The target was the MsrB domain of mouse mitochondrial methionine-R-sulfoxide reductase B3.

Target sequence: QQELRKRLTPLQYHVTQEKGTESAFEGEYTHHKDPGIYKCVVCGTPLFKSETKFDSGSGWPAFHDVISSEAIEFTDDFSYGMHRVETSCSQCGAHLGHIFDDGPRPTGKRYCINSASLSFTPA

Starting minibinder sequence: QRRRYRHYILRLSERQIRELQRLLGSRIEFIPISRRRAEQLRRYYEERGEPIYIARLSDGDRGALYFVRVDEEYEEALERYLESQ

Predicted structure:
Amino acid sequence: QQELRKRLTPLQYHVTQEKGTESAFEGEYTHHKDPGIYKCVVCGTPLFKSETKFDSGSGWPAFHDVISSEAIEFTDDFSYGMHRVETSCSQCGAHLGHIFDDGPRPTGKRYCINSASLSFTPA
Amino acid sequence: QRRRYRHYILRLSERQIRELQRLLGSRIEFIPISRRRAEQLRRYYEERGEPIYIARLSDGDRGALYFVRVDEEYEEALERYLESQ
Repeated sequence: QQELRKRLTPLQYHVTQEKGTESAFEGEYTHHKDPGIYKCVVCGTPLFKSETKFDSGSGWPAFHDVISSEAIEFTDDFSYGMHRVETSCSQCGAHLGHIFDDGPRPTGKRYCINSASLSFTPA
Repeated sequence: QRRRYRHYILRLSERQIRELQRLLGSRIEFIPISRRRAEQLRRYYEERGEPIYIARLSDGDRGALYFVRVDEEYEEALERYLESQ
């Protein structure tokens, strides 16, 4: 993936291609509140609307819903004695983060996403 | 090479997370968790004979709950930090 290494920063590559996690509270979008669309940084697929973003206090961007049910692929993750569900971009496979069942209404879901997996298009 | 980790369940503020990341760098990892998941993790490690340390309150009720993994060699640095809070 020489093209991706040229196009992506080292952190973006590490997170999206190597399933890394950015440091808590250091991501560009952790406290970001502008209206718009968050897209996969690798392929540009729309993933989340700003209207679904909420402040989880966790250290990473959080969304309670995805823009389209087909945009994200889910994979079981059993690391650290914990069952989590990995989220990845359905079009290109880029790692995004994890989904949890402790989110707010109406969905009850929290998509906990690395800023390094996202780009943003303002409204 | 296999690293050994110690595991904690801690309530930490954003300030504390940033300070710990500066102090310990890649030797410490934070996974945000709910109270329900914290209880599941406590049982998981106790059943396997590995101690897991109980959550410490910080700044009263402020902060979020984390499963924390720290390199065994740096456990004393984490504990000194927590004692100073």

All structures and binding effects described here were predicted from computed models, and none was measured.

The first design carried Phe30Trp in the binder's second strand, where the phenylalanine had only grazed target Trp60. As a result of the swap, predicted affinity decreased. The model gave no reliable placement for the variant, so its contacts could not be read. The larger indole ring may have been hard to accommodate, but so faint an original contact offered little explanation.

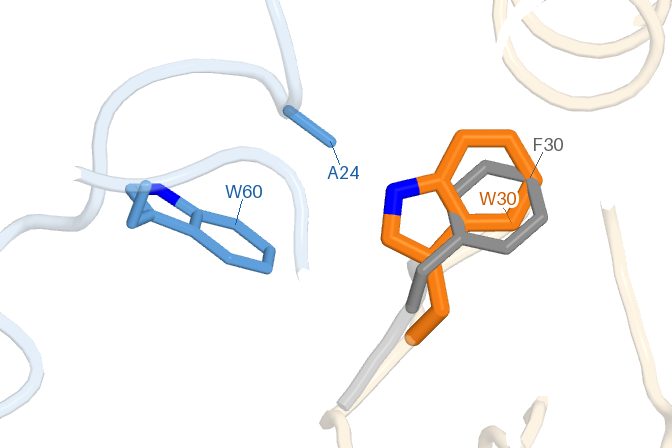
Phe30Trp is shown with target Ala24 and Trp60, with the old side chain in gray, the new one in orange and the target's residues in blue. In every panel, a dashed line is a polar contact in that particular model; a bond that most other predictions lack is treated as absent in the text.

The next design paired Tyr45Ile, in the second helix, with Arg69Met, in the fourth strand. Both original residues met target Tyr80, the tyrosine by a hydrogen bond to its backbone and the arginine by packing against it. The variant showed reduced binding in the prediction, and its position on the target was uncertain. An isoleucine side chain cannot supply that hydrogen bond, and methionine is shorter than arginine and uncharged, so either swap could have loosened the hold on Tyr80.

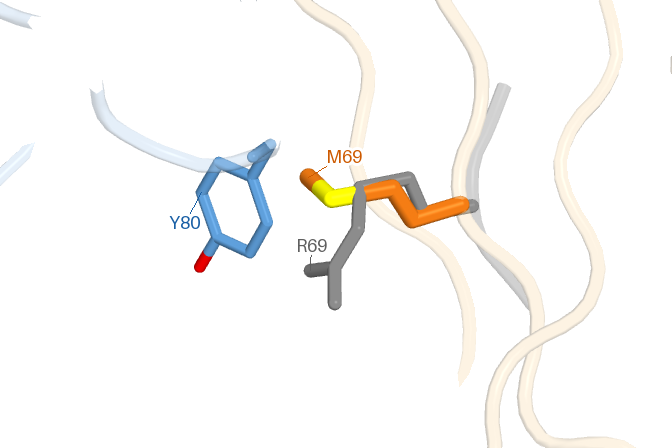
Arg69Met is shown beside target Tyr80.

Ile31Lys and Tyr66Leu were then made together in the starting sequence. Binder Ile31, in the second strand, had rested against target Tyr80 and Met82, while binder Tyr66, in the fourth, had touched target Ser58 and hydrogen-bonded to the backbone of Gly57 and Ser58. After these swaps, the binder showed a loss in predicted affinity relative to the best design so far. No dependable complex emerged. The pair put a charge at a hydrophobic contact and removed a hydrogen-bonding hydroxyl, two plausible costs that could not be separated.

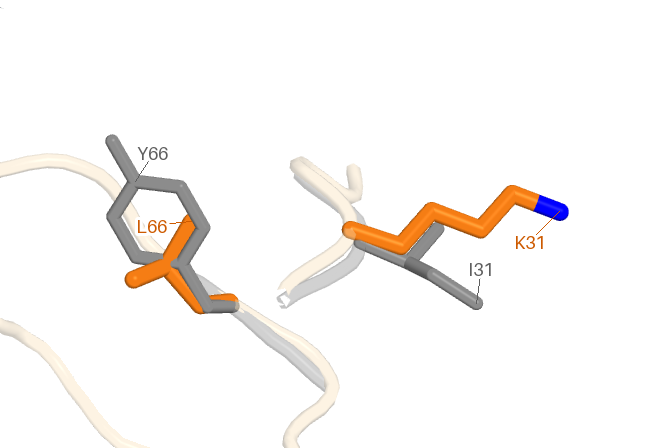
Tyr66Leu and Ile31Lys are shown with the old binder laid onto the new pose.

Pro32Lys altered a binder loop residue that had lain against target Ser58 and Trp60. This variant seemed, in the model, to bind less strongly than the best design so far, and it could not be placed with confidence. Proline offers a compact nonpolar ring and restricts the backbone, and a flexible, charged lysine probably served neither role.

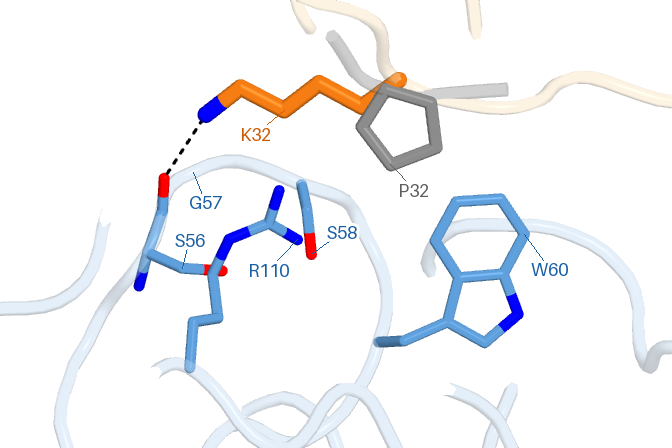
Pro32Lys is shown with target Ser56, Gly57, Ser58, Trp60 and Arg110.

Tyr66His changed only the binder tyrosine that bonded to the backbone of target Gly57 and Ser58. With this swap, computed affinity fell. The bound arrangement was left unresolved. Histidine is also aromatic and can form hydrogen bonds, but it is shorter and may not have reached the target loop as the tyrosine hydroxyl did.

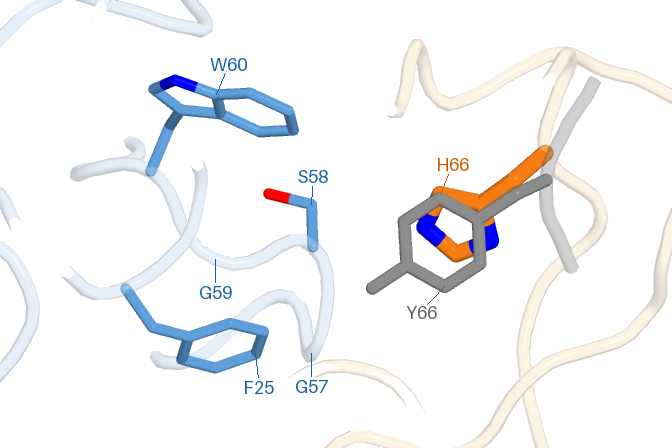
Tyr66His is shown with target Phe25 and the loop from Gly57 to Trp60.

His7Gly removed a side chain in the binder's first strand that had made no lasting contact with the target. The variant showed weaker predicted binding and had no well-defined place on the target. Interface contacts did not explain this result. Glycine generally destabilizes strands, so the cost may have come through the binder's own fold.

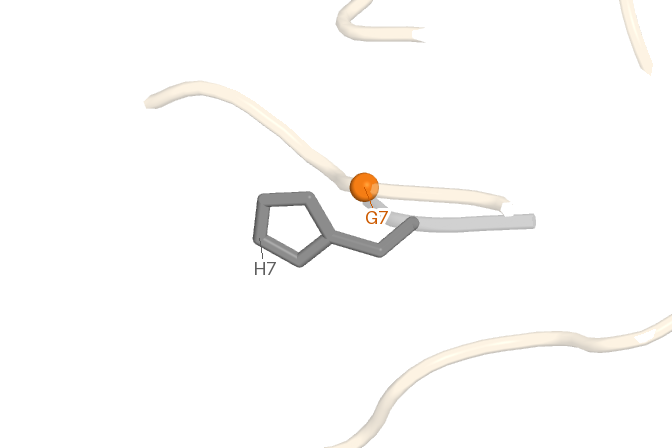
His7Gly is shown with no target residue near enough to be drawn.

Glu14Ile lay in the binder's first helix, where the glutamate had leaned on target Phe25 and hydrogen-bonded to target His31. After the swap, the binder lost modelled affinity relative to the best design so far. Its new contacts could not be assigned reliably. Isoleucine could in principle still pack against an aromatic ring, which made the missing polar partner for His31 a likely cause.

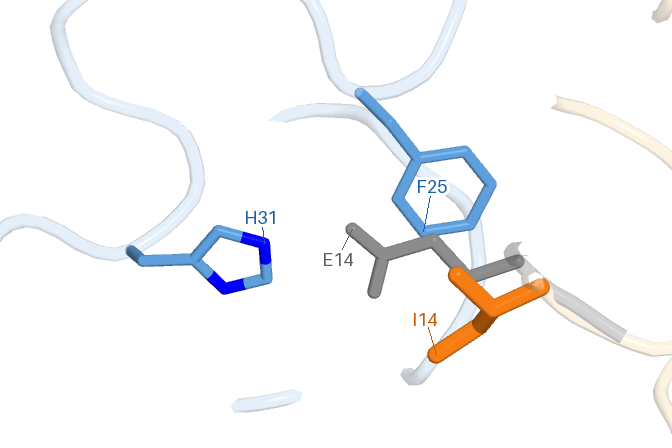
Glu14Ile is shown with target Phe25 and His31.

In the same helix, Ile17Arg replaced another residue in contact with target Phe25. The variant appeared to bind less strongly than the best design so far in the prediction, which settled on no clear complex. A long, charged side chain was presumably a poor substitute for compact hydrophobic packing against the phenyl ring.

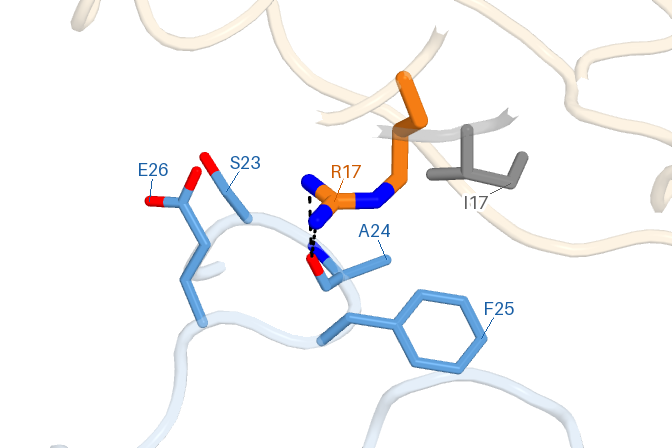
Ile17Arg is shown with target Ser23, Ala24, Phe25 and Glu26.

Ile31Glu put an acid in place of the binder isoleucine that sat against target Tyr80 and Met82. As a result, predicted affinity dropped, and the starting sequence remained the best design so far. The variant's binding geometry was uncertain. Shielding a carboxylate from water against these largely nonpolar side chains was probably costly. The earlier lysine variant was consistent with a dislike of charge here, although it had carried a second swap.

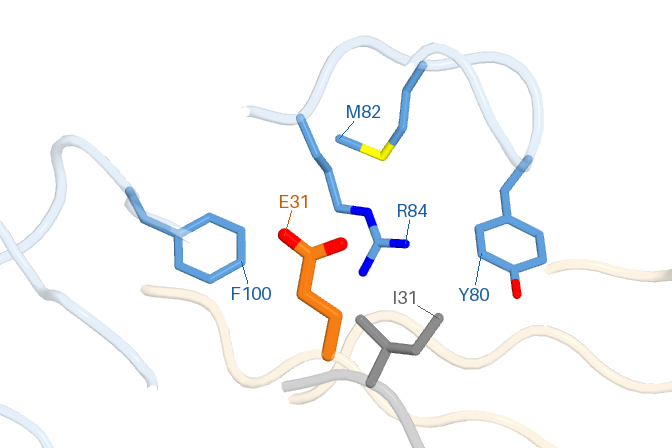
Ile31Glu is shown with target Tyr80, Met82, Arg84 and Phe100.

Arg37Leu changed the binder's second helix, where the arginine had contacted target Met82 and hydrogen-bonded to the backbone of target His83. The variant showed greatly improved predicted binding and became the best design so far. Leu37 kept the Met82 contact and also reached target Arg84 and Phe100. Binder Gln40 took up a hydrogen bond to the His83 backbone, and binder Ile33 and Ser34 met target Met82 and Asp102, respectively. Packing was lost between binder Arg18 and target Phe25, and between binder Pro32 and target Ser58. A smaller, neutral side chain probably fitted this site better and avoided placing a positive charge near target Arg84.

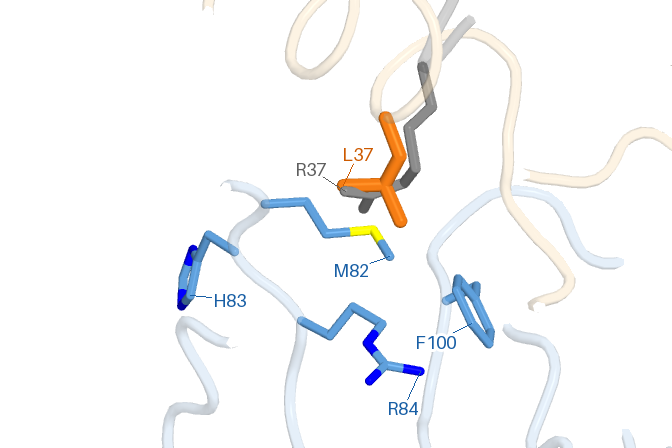
Arg37Leu is shown with target Met82, His83, Arg84 and Phe100.

Glu29Pro and Tyr66Val were added to the Leu37 design. There, binder Glu29 in the second strand had hydrogen-bonded to target Tyr80, and binder Tyr66 had packed against target Ser58 and bonded to its backbone. After the two swaps, the binder showed a large loss in computed affinity, and neither was kept. Pro29 made no persistent contact, and Val66 lay against target Trp60 instead of Ser58. Contacts formed elsewhere with target Ala24, Arg110 and Cys112, but binder Ile31, Ser34 and Leu37 parted from target Met82, Asp102 and Phe100, respectively. The lost hydrogen bonds, distortion of the strand by proline, or both may have been responsible.

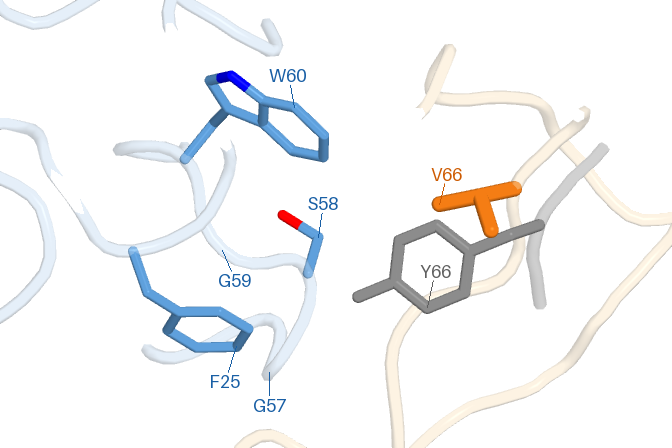
Tyr66Val is shown with target Phe25, Gly57, Ser58, Gly59 and Trp60.

Arg36Thr replaced an arginine in the binder's second helix that had formed a salt bridge with target Asp101. The variant was predicted to bind about as strongly as the best design so far and was not adopted. Thr36 had no stable partner on the target, and binder Ser34 no longer touched target Asp102. The salt bridge apparently contributed little overall, as is common for ion pairs that compete with water.

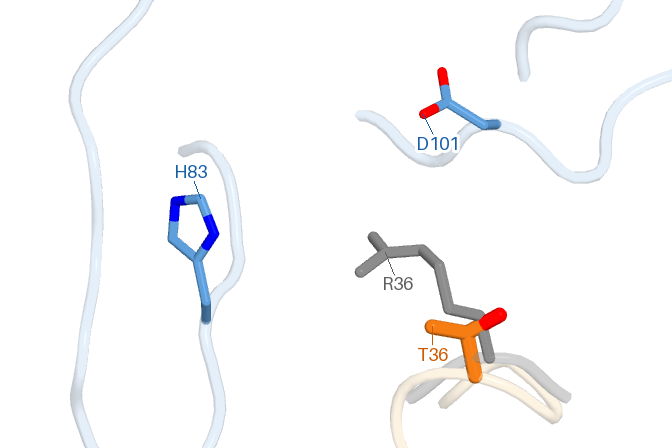
Arg36Thr is shown with target His83 and Asp101.

The following design combined Arg36Thr with Leu41Ala, which shortened a residue of the same helix that had packed against target Met82. As a result of the pair, predicted affinity rose slightly, and both swaps were carried forward. Thr36 again made no regular contact, while Ala41 still touched Met82. Binder Pro32 gained packing with target Cys112, as did binder Tyr45 with target Tyr80, whereas binder Ile31 lost its contact with Met82. Because Arg36Thr alone had been neutral, the small gain probably came from adding the alanine, which may have let the helix settle differently around the methionine.

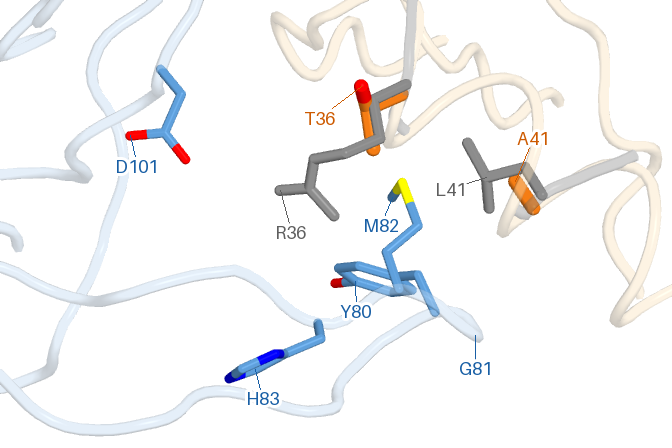
Leu41Ala and Arg36Thr are shown with target Tyr80, Gly81, Met82, His83 and Asp101.

Leu37Arg and Ala41Leu restored two of the binder's starting residues. Leu37 had been in contact with target Met82, Arg84 and Phe100, and Ala41 with Met82. The variant showed sharply reduced binding in the model and was set aside. No trustworthy bound structure was obtained. The two effects were not separated here, but the earlier large gain on replacing Arg37, made with Leu41 present, suggested that the returning arginine was the main cost.

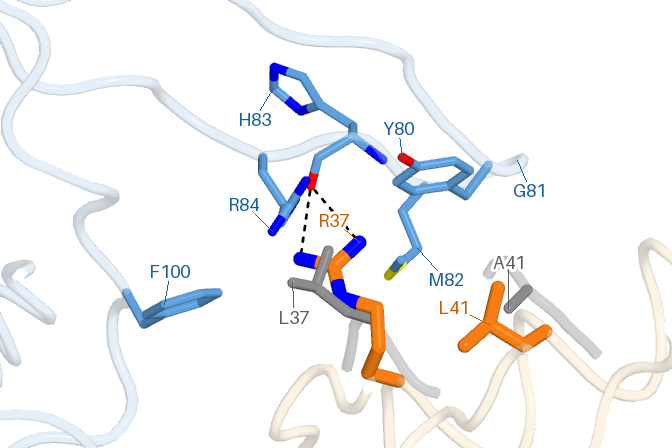
Leu37Arg and Ala41Leu are shown with target Tyr80 through Arg84 and Phe100.

Leu37Asn placed a polar residue of similar size where the binder's leucine had met target Met82, Arg84 and Phe100. After this swap, the binder showed a gain in predicted affinity over the best design so far, and the asparagine was retained. Asn37 packed against Met82 and hydrogen-bonded to the backbone of target His83. The backbone of binder Pro32 gained a hydrogen bond to Arg84, and binder Gln40 came against Met82. Binder Ser34 and Ala41 lost their contacts with target Asp102 and Met82, and binder Tyr45 lost its bond to the target Tyr80 backbone. Arginine had also bonded to His83, so that bond alone could not explain the gain. Asparagine probably benefited from making it while staying compact and neutral, like leucine.

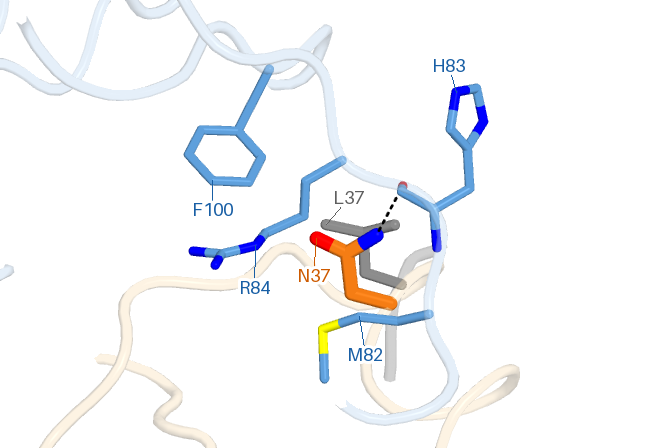
Leu37Asn is shown with target Met82, His83, Arg84 and Phe100.

Arg18Ser shortened a residue in the binder's first helix that had hydrogen-bonded to the backbone of target Phe25. The variant seemed, by prediction, to bind about as strongly as the best design so far, and the swap was not kept. Ser18 made no consistent contact with the target, which suggested that the arginine's hydrogen bond was dispensable.

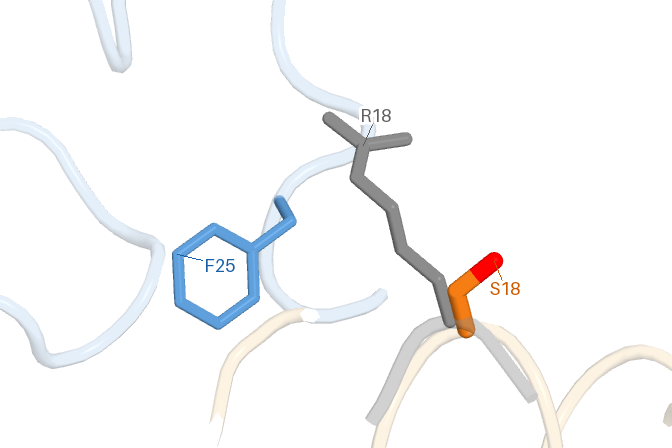
Arg18Ser is shown beside target Phe25.

The best design overall carried Arg36Thr, Arg37Asn and Leu41Ala. It was predicted to bind far better than the starting design, and its interface was modelled with confidence.

Final sequence: QRRRYRHYILRLSERQIRELQRLLGSRIEFIPISRTNAEQARRYYEERGEPIYIARLSDGDRGALYFVRVDEEYEEALERYLESQ

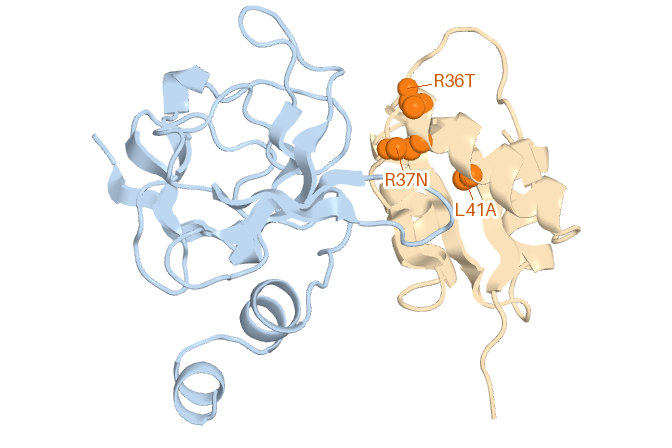
The whole final complex is shown with the target in pale blue, the binder in pale orange and the side chains that differ from the start as orange spheres.

Taken together, the predictions favored a binder that covered the target stretch from Tyr80 to Arg84 with mostly uncharged side chains. Binder position 37 gave the clearest gains, preferring a compact, neutral residue against target Met82, with asparagine the best of those tried. Binder Gln40 shared its hold on the target His83 backbone, alanine sufficed at position 41, and binder Ile31, Tyr45, Phe67 and Arg69 surrounded target Tyr80. Elsewhere, the predictions favored keeping the binder's rigid Pro32 against target Trp60, its long, hydrogen-bonding Tyr66 at target Ser58, its hydrophobic Ile17 on target Phe25 and its polar Glu14 beside target His31. The arginines at binder positions 18 and 36 appeared optional. The changes to avoid, on these predictions, were arginine at 37, charged replacements at 17, 31 or 32, shorter side chains at 66, isoleucine at 14, tryptophan at 30 and glycine at strand position 7.